The target is a DUF4242 domain-containing protein from Nocardioides: MSRGLPDSDRPGPPYVPRIDTIREHQVFLVERYQPGATLADVRASVARLDALRSQHGTVRHVSSTLVPREEAVFALFVADSVDAVIRLNRAAGLQVDRVVTGVYLTAGAHVEGVP

The starting binder is a nanobody: QVQLQESGGGLVQAGGSLRLSCAASGRTLSDWQAGWFRQAPGKEREFVAAVNWNGRRTYNADSVKGRFTISRDNAKNTVSLQMNSLKPEDTAVYYCAADIVFLDNGPYAEYWGQGTQVTVSS

Folding the sequences together gives this model.
Amino acid sequence: MSRGLPDSDRPGPPYVPRIDTIREHQVFLVERYQPGATLADVRASVARLDALRSQHGTVRHVSSTLVPREEAVFALFVADSVDAVIRLNRAAGLQVDRVVTGVYLTAGAHVEGVP
Amino acid sequence: QVQLQESGGGLVQAGGSLRLSCAASGRTLSDWQAGWFRQAPGKEREFVAAVNWNGRRTYNADSVKGRFTISRDNAKNTVSLQMNSLKPEDTAVYYCAADIVFLDNGPYAEYWGQGTQVTVSS
């Protein structure tokens, strides 16, 4: 048994931990490998996530991006943990192929529009 | 609730081949990445291979790349691992896994089979 799969807040060394010197939110980028996905499919996925918002108060869906050339949808979340992200997506019946942590920035050196 | 049942393990000479199969019941695999992990005595369980929900994208650990081929058959609700050019280092208990998600610190799986022993003699 792996060490239980801690929802590890110990990512490997190649990525940067939270940076205190800029405005940032810990974000989680979910990848869904979905050949042939359409905007209608993405809209449906967003509606399912929104419908579950009150039941999953430690995670919030920020955006979803359809990238047809990658045959993928990338969905961005702000959350307390990767487990919260996975649970919301599973409850919505949505595929979760990969989740990576990151820091979301908008114009300039600071994050805007990300709660 | 999904149950995963492995088959196809056994004893094989180095250089030989085995094919593992994993049948799922209770729920379809068709929404999930599925695959195989292994654990040798005294070592941590390690990722071997995974295949995405529709079979078009596969992932292999570097140690098995070129030798192992993963596939799935959603109509039969199975995932299989063809293991060629086996080495003594491949000796381990092989576990079928489902709902595999790749995380920053490595792949995670929600559902596990009981494991099947593969022993490669030199």

The site is built mainly from target strands, one carrying E31 and Y33 and another running from D97 to T101. Around them lie the acidic E70 and E71, loop residues P35, Q95 and V96, and a helix bearing I86 and R90. At the start, the binder's CDR2 loop faces Y33, CDR1 reaches D97, and CDR3 spans the D97 to T101 strand and R90.

Numbering is sequential along each chain and follows no antibody scheme. All structures and outcomes here are computed predictions, with nothing measured at the bench. Each design is made from, and compared with, the best one so far, called the baseline.

Problem: What does the swap D99H in CDR3 do?

Solution: Predicted affinity decreases, and the starting design remains the baseline. Binder D99 forms a salt bridge with target R90, whereas the histidine design cannot be placed reliably. Histidine is mostly neutral, so the likely cost is the lost charge pairing.

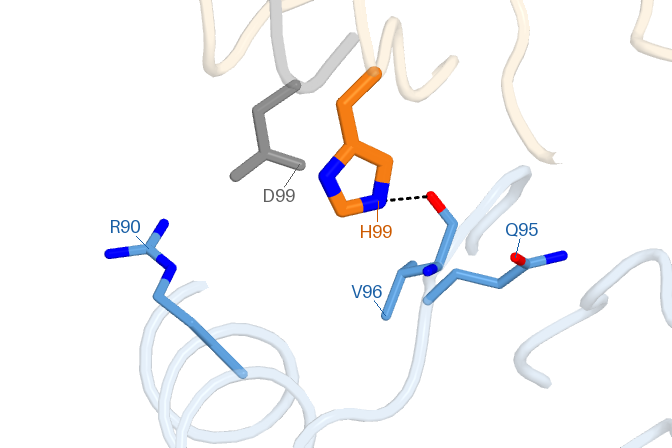
D99H beside target R90, Q95 and V96, with the old side chain gray, the new one orange and target residues blue. Each close-up shows one of several predicted models, with close polar atoms joined by dashes; only those that persist from model to model count as bonds in the text.

Problem: How does P107Q, further along CDR3, fare?

Solution: It is superior by the score and becomes the baseline. Neither proline nor glutamine keeps a steady contact with the target, so contacts do not explain the gain. Removing proline's backbone restriction may help the loop settle.

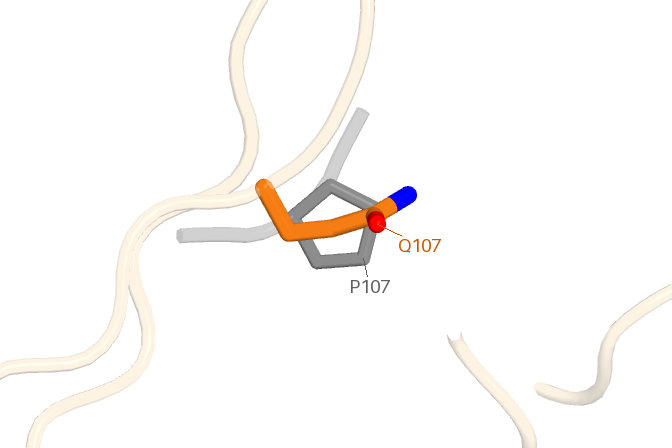
P107Q, with no target residue near enough to draw.

Problem: What follows from F102Y/D104R, both in CDR3?

Solution: Predicted affinity decreases sharply, and the pair is dropped. In the baseline, binder F102 makes backbone-to-backbone hydrogen bonds with target D97 and V99 and rests against R98. Binder D104 lies against target V100 and T101 and hydrogen-bonds to the latter's backbone and side chain. The new design has no dependable pose. Arginine cannot accept hydrogen bonds as aspartate does, but either swap could be responsible.

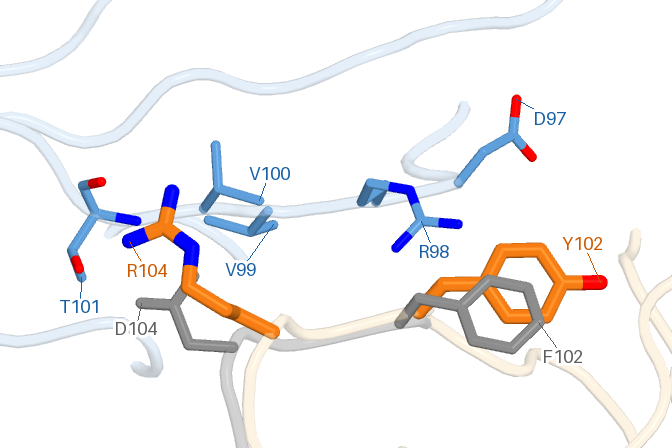
F102Y/D104R laid onto the earlier pose, along target D97 to T101.

Problem: And L103R/Y108F, in the same loop?

Solution: This design is far inferior by the score. Binder L103 normally sits against target V99, while binder Y108 touches and hydrogen-bonds to target R90. With both swapped, the binding geometry is uncertain. A charge at a nonpolar contact and the missing tyrosine hydroxyl are both plausible costs, and neither is isolated.

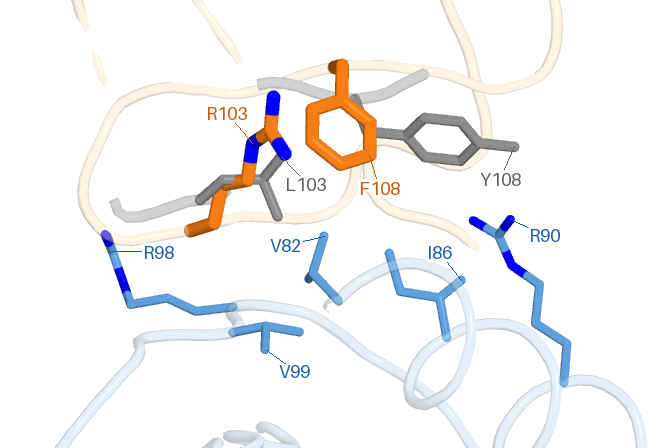
L103R/Y108F overlaid on the earlier pose, with target V82, I86, R90, R98 and V99.

Problem: What happens with D104L alone?

Solution: There is a large decrease in predicted affinity, and no trustworthy pose emerges. Leucine resembles aspartate in shape, but its side chain cannot hydrogen-bond to target T101. This suggests that the polar bonds matter more here than nonpolar contact with target V100.

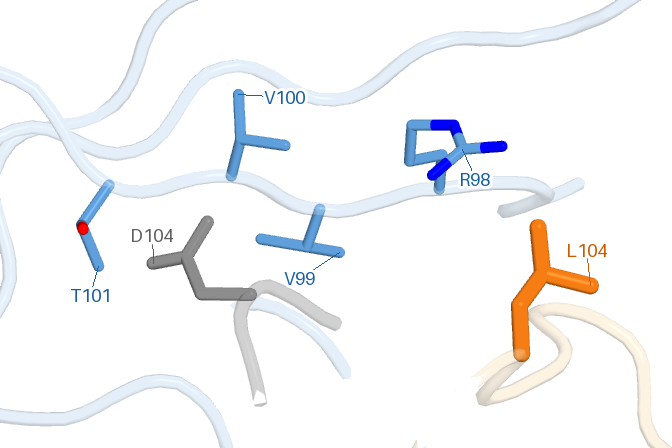
D104L laid onto the earlier pose, beside target R98 to T101.

Problem: How does an aromatic ring at that position, D104F, compare?

Solution: It too is far inferior to the baseline by the score, so binder D104 stays. The model cannot settle on a placement. Phenylalanine, like leucine, lacks the carboxylate that engages target T101, which points to the same missing chemistry.

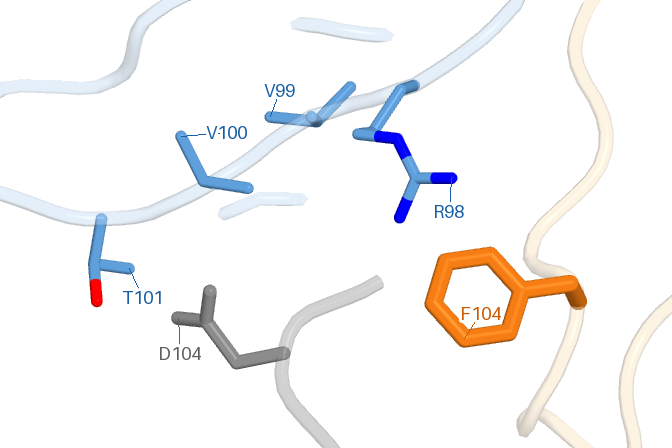
D104F superimposed on the earlier pose, beside target R98 to T101.

Problem: Turning to CDR2, what does N54I do?

Solution: Predicted affinity is essentially unchanged, and the baseline stands. Binder N54 only grazes target Y33 and P35, while isoleucine nestles against P35. Elsewhere, binder R56 gains contact with target Y33 and binder V101 with target I86, but binder Q33 loses its packing against target D97. These shifts appear to bring no net benefit.

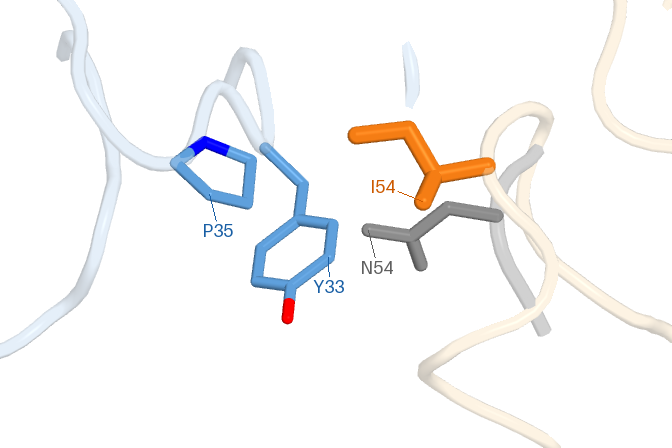
N54I next to target Y33 and P35.

Problem: Back in CDR3, what is the effect of F102S?

Solution: The design is far inferior by the score and has no reliable placement. Serine could in principle keep the backbone hydrogen bonds to target D97 and V99, but it cannot replace the ring lying against target R98. That ring probably helps hold the loop along the target strand.

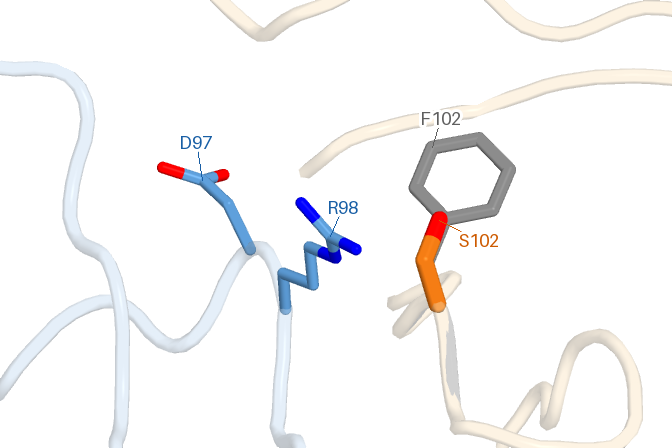
F102S beside target D97 and R98.

Problem: What comes of Y59W/D99Y, spanning CDR2 and CDR3?

Solution: Predicted affinity decreases steeply. In the baseline, binder Y59 merely brushes target R98, whereas binder D99 holds target R90 through a salt bridge and a backbone hydrogen bond. The new complex is too uncertain to read. Given D99H, the lost charge is a reasonable suspect, although the tryptophan may contribute.

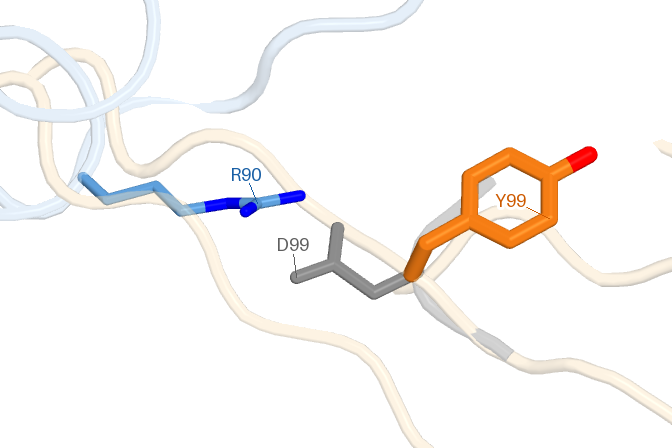
D99Y laid onto the earlier pose, facing target R90.

Problem: How does N52G/D99T fare?

Solution: It is inferior by the score, by a wide margin, and its pose is unresolved. Glycine removes the side chain that binder N52 rests on target Y33, and threonine cannot form a salt bridge with target R90. Every replacement of binder D99 so far removes the negative charge and accompanies a loss, though here the glycine may share the blame.

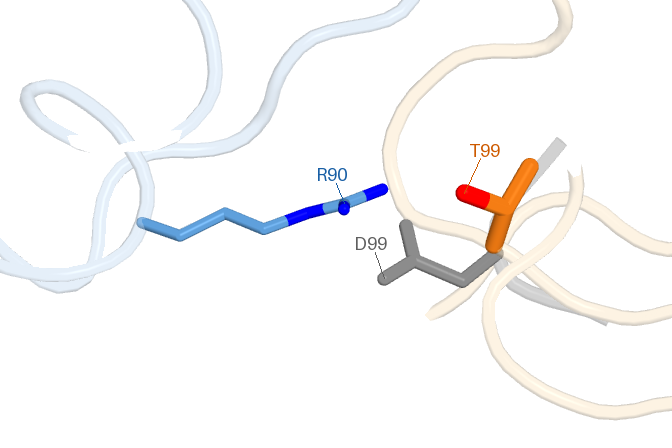
D99T overlaid on the earlier pose, near target R90.

Problem: What does Q33R in CDR1 do?

Solution: Predicted affinity stays about level, so the swap is not kept. Like glutamine, arginine touches target D97 and hydrogen-bonds to its backbone, and it adds a salt bridge to that residue. Binder N54 also gains a hydrogen bond to target Y33, while binder D104 loses contact with target V100. The new salt bridge may only repay the cost of pulling two charges away from water.

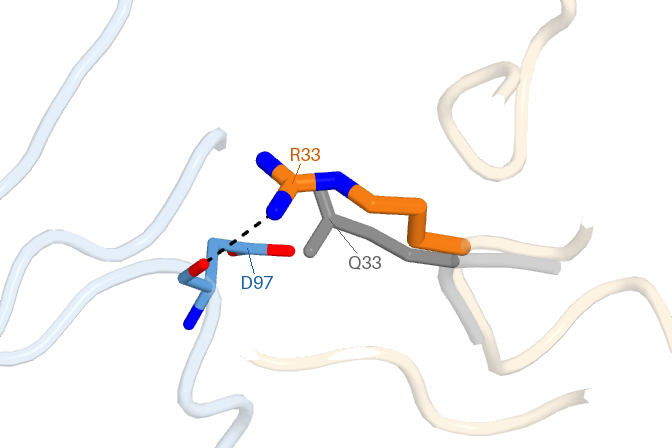
Q33R next to target D97.

Problem: What follows from W53Y/L103N, in CDR2 and CDR3?

Solution: Predicted affinity decreases greatly. Binder W53 lies against target Y33 and P35 and hydrogen-bonds to the Y33 backbone, while binder L103 covers target V99. The new design yields no convincing complex. A smaller ring and a polar amide could each weaken nonpolar packing, and their effects cannot be separated.

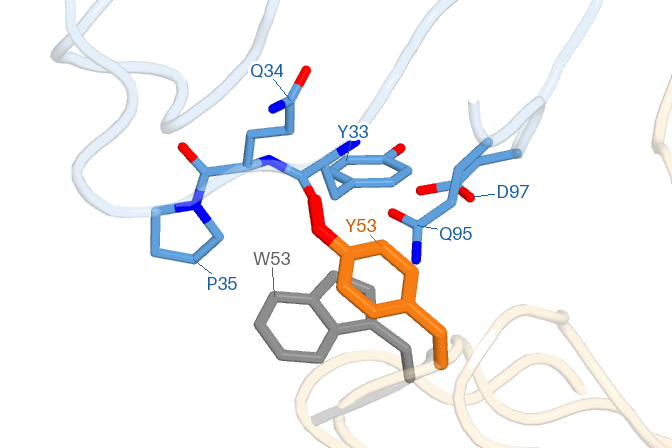
W53Y among target Y33, Q34, P35, Q95 and D97.

Problem: What happens with N54D in CDR2?

Solution: Predicted affinity increases greatly, and this design becomes the baseline. Where asparagine only skims target Y33 and P35, aspartate packs against Y33 and hydrogen-bonds to it, although binder Q33 loses its packing on target D97. A carboxylate is a strong acceptor for a tyrosine hydroxyl, which may explain why aspartate helps where isoleucine makes no difference.

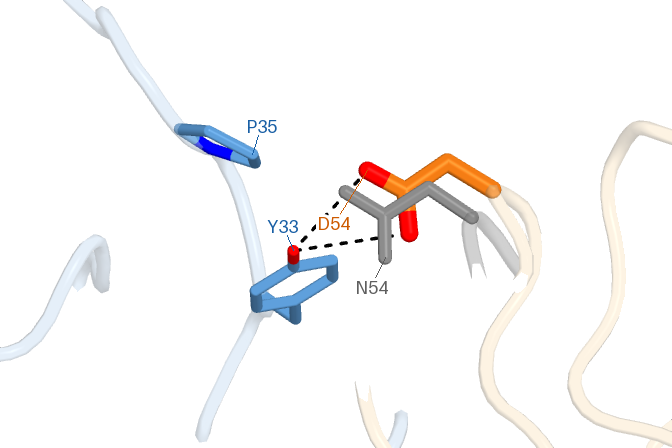
N54D beside target Y33 and P35.

Problem: How does R57L/I100P, in CDR2 and CDR3, compare?

Solution: It is far inferior by the score and cannot be positioned with confidence. Binder R57 rests on target Y33, hydrogen-bonds to the backbone of target E70 and forms a salt bridge with target E71. Leucine's side chain can make neither polar contact. Binder I100 hardly reaches target V96 and D97, but proline could distort the loop, so either swap may be at fault.

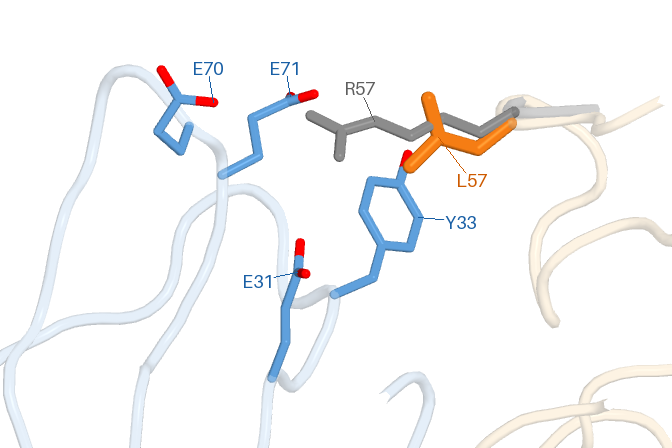
R57L laid onto the earlier pose, with target E31, Y33, E70 and E71.

Problem: What is the effect of W32Y in CDR1?

Solution: The design is about equal by the score, and the baseline stays. Neither ring makes a lasting contact with the target, which is consistent with the position tolerating this aromatic exchange.

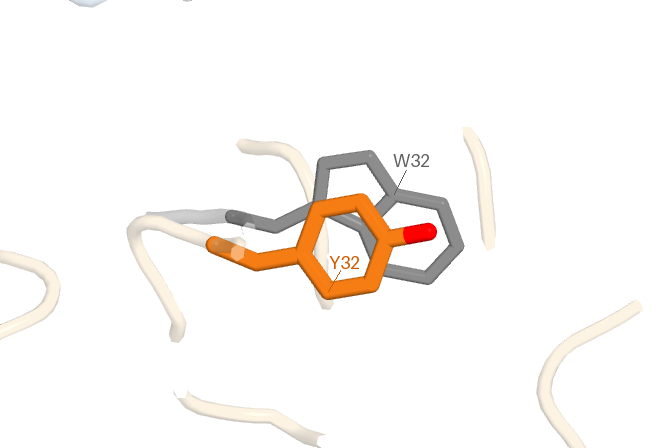
W32Y, with no target residue close enough to show.

Problem: What comes of N52S/I100V, in CDR2 and CDR3?

Solution: Predicted affinity increases, and both swaps join the baseline. Binder S52 sits against target Y33 as asparagine does, and binder V100, like isoleucine, only grazes target V96 and D97. The contacts therefore do not explain the gain. Smaller side chains may ease the fit of the loops, but neither swap can be credited alone.

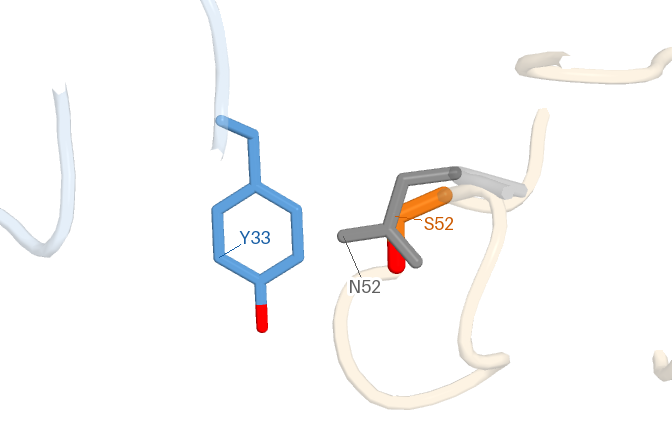
N52S next to target Y33.

Problem: What does Q33Y in CDR1 do?

Solution: It is far inferior by the score and is dropped. The new tyrosine leans on target D97 but loses glutamine's hydrogen bond to that residue's backbone. Packing also disappears between binder V101 and target R98, binder Y108 and target I86, and binder E110 and target R90. Since arginine keeps the hydrogen bond and is tolerated, the lost bond or the rigid ring may unsettle the wider interface.

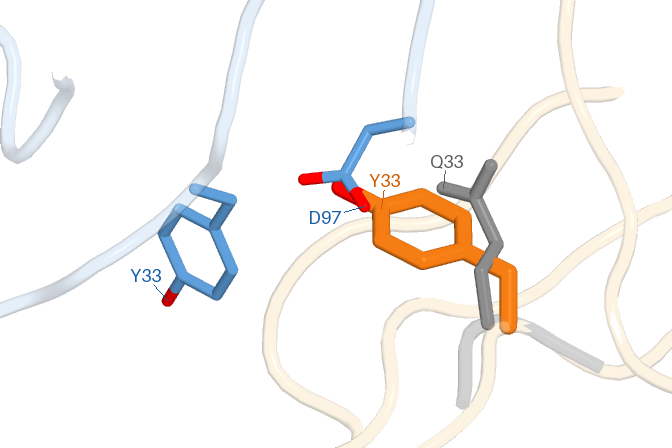
Binder swap Q33Y, with target Y33 and D97.

The best design overall carries N52S/N54D/I100V/P107Q. It is far superior to the start by the score, and its interface is predicted with confidence.

Its sequence is: QVQLQESGGGLVQAGGSLRLSCAASGRTLSDWQAGWFRQAPGKEREFVAAVSWDGRRTYNADSVKGRFTISRDNAKNTVSLQMNSLKPEDTAVYYCAADVVFLDNGQYAEYWGQGTQVTVSS

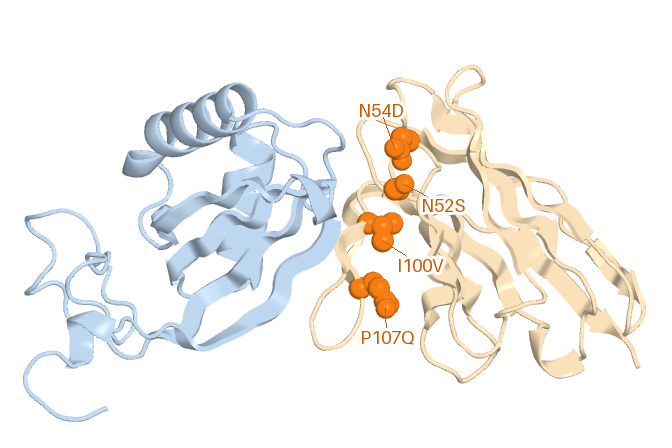
The whole final complex, with the target pale blue, the binder pale orange and the side chains that differ from the start as orange spheres.

What, then, does this target want from a binder? The predictions favor a CDR3 that pairs its backbone with the target's D97 to T101 strand, with the ring of binder F102 against target R98 and, less certainly, a nonpolar residue such as binder L103 on target V99. They favor an aspartate on each side of that stretch: binder D99 for target R90 and binder D104 for target T101. Binder Y108 and E110 add further contacts around target R90.

In CDR2, the predictions favor surrounding target Y33, with the clearest gain coming from a hydrogen-bonding aspartate at binder position 54. Binder S52, W53 and R57 complete that patch, and R56 and R57 pair with target E71, although none of these is tested alone. At binder position 33, a flexible hydrogen-bond donor suits the backbone of target D97, and away from the interface, glutamine is preferred to proline at binder position 107. The swaps to avoid, by these predictions, are those that remove the carboxylate at binder position 99 or 104, strip the ring from 102, or put tyrosine at 33.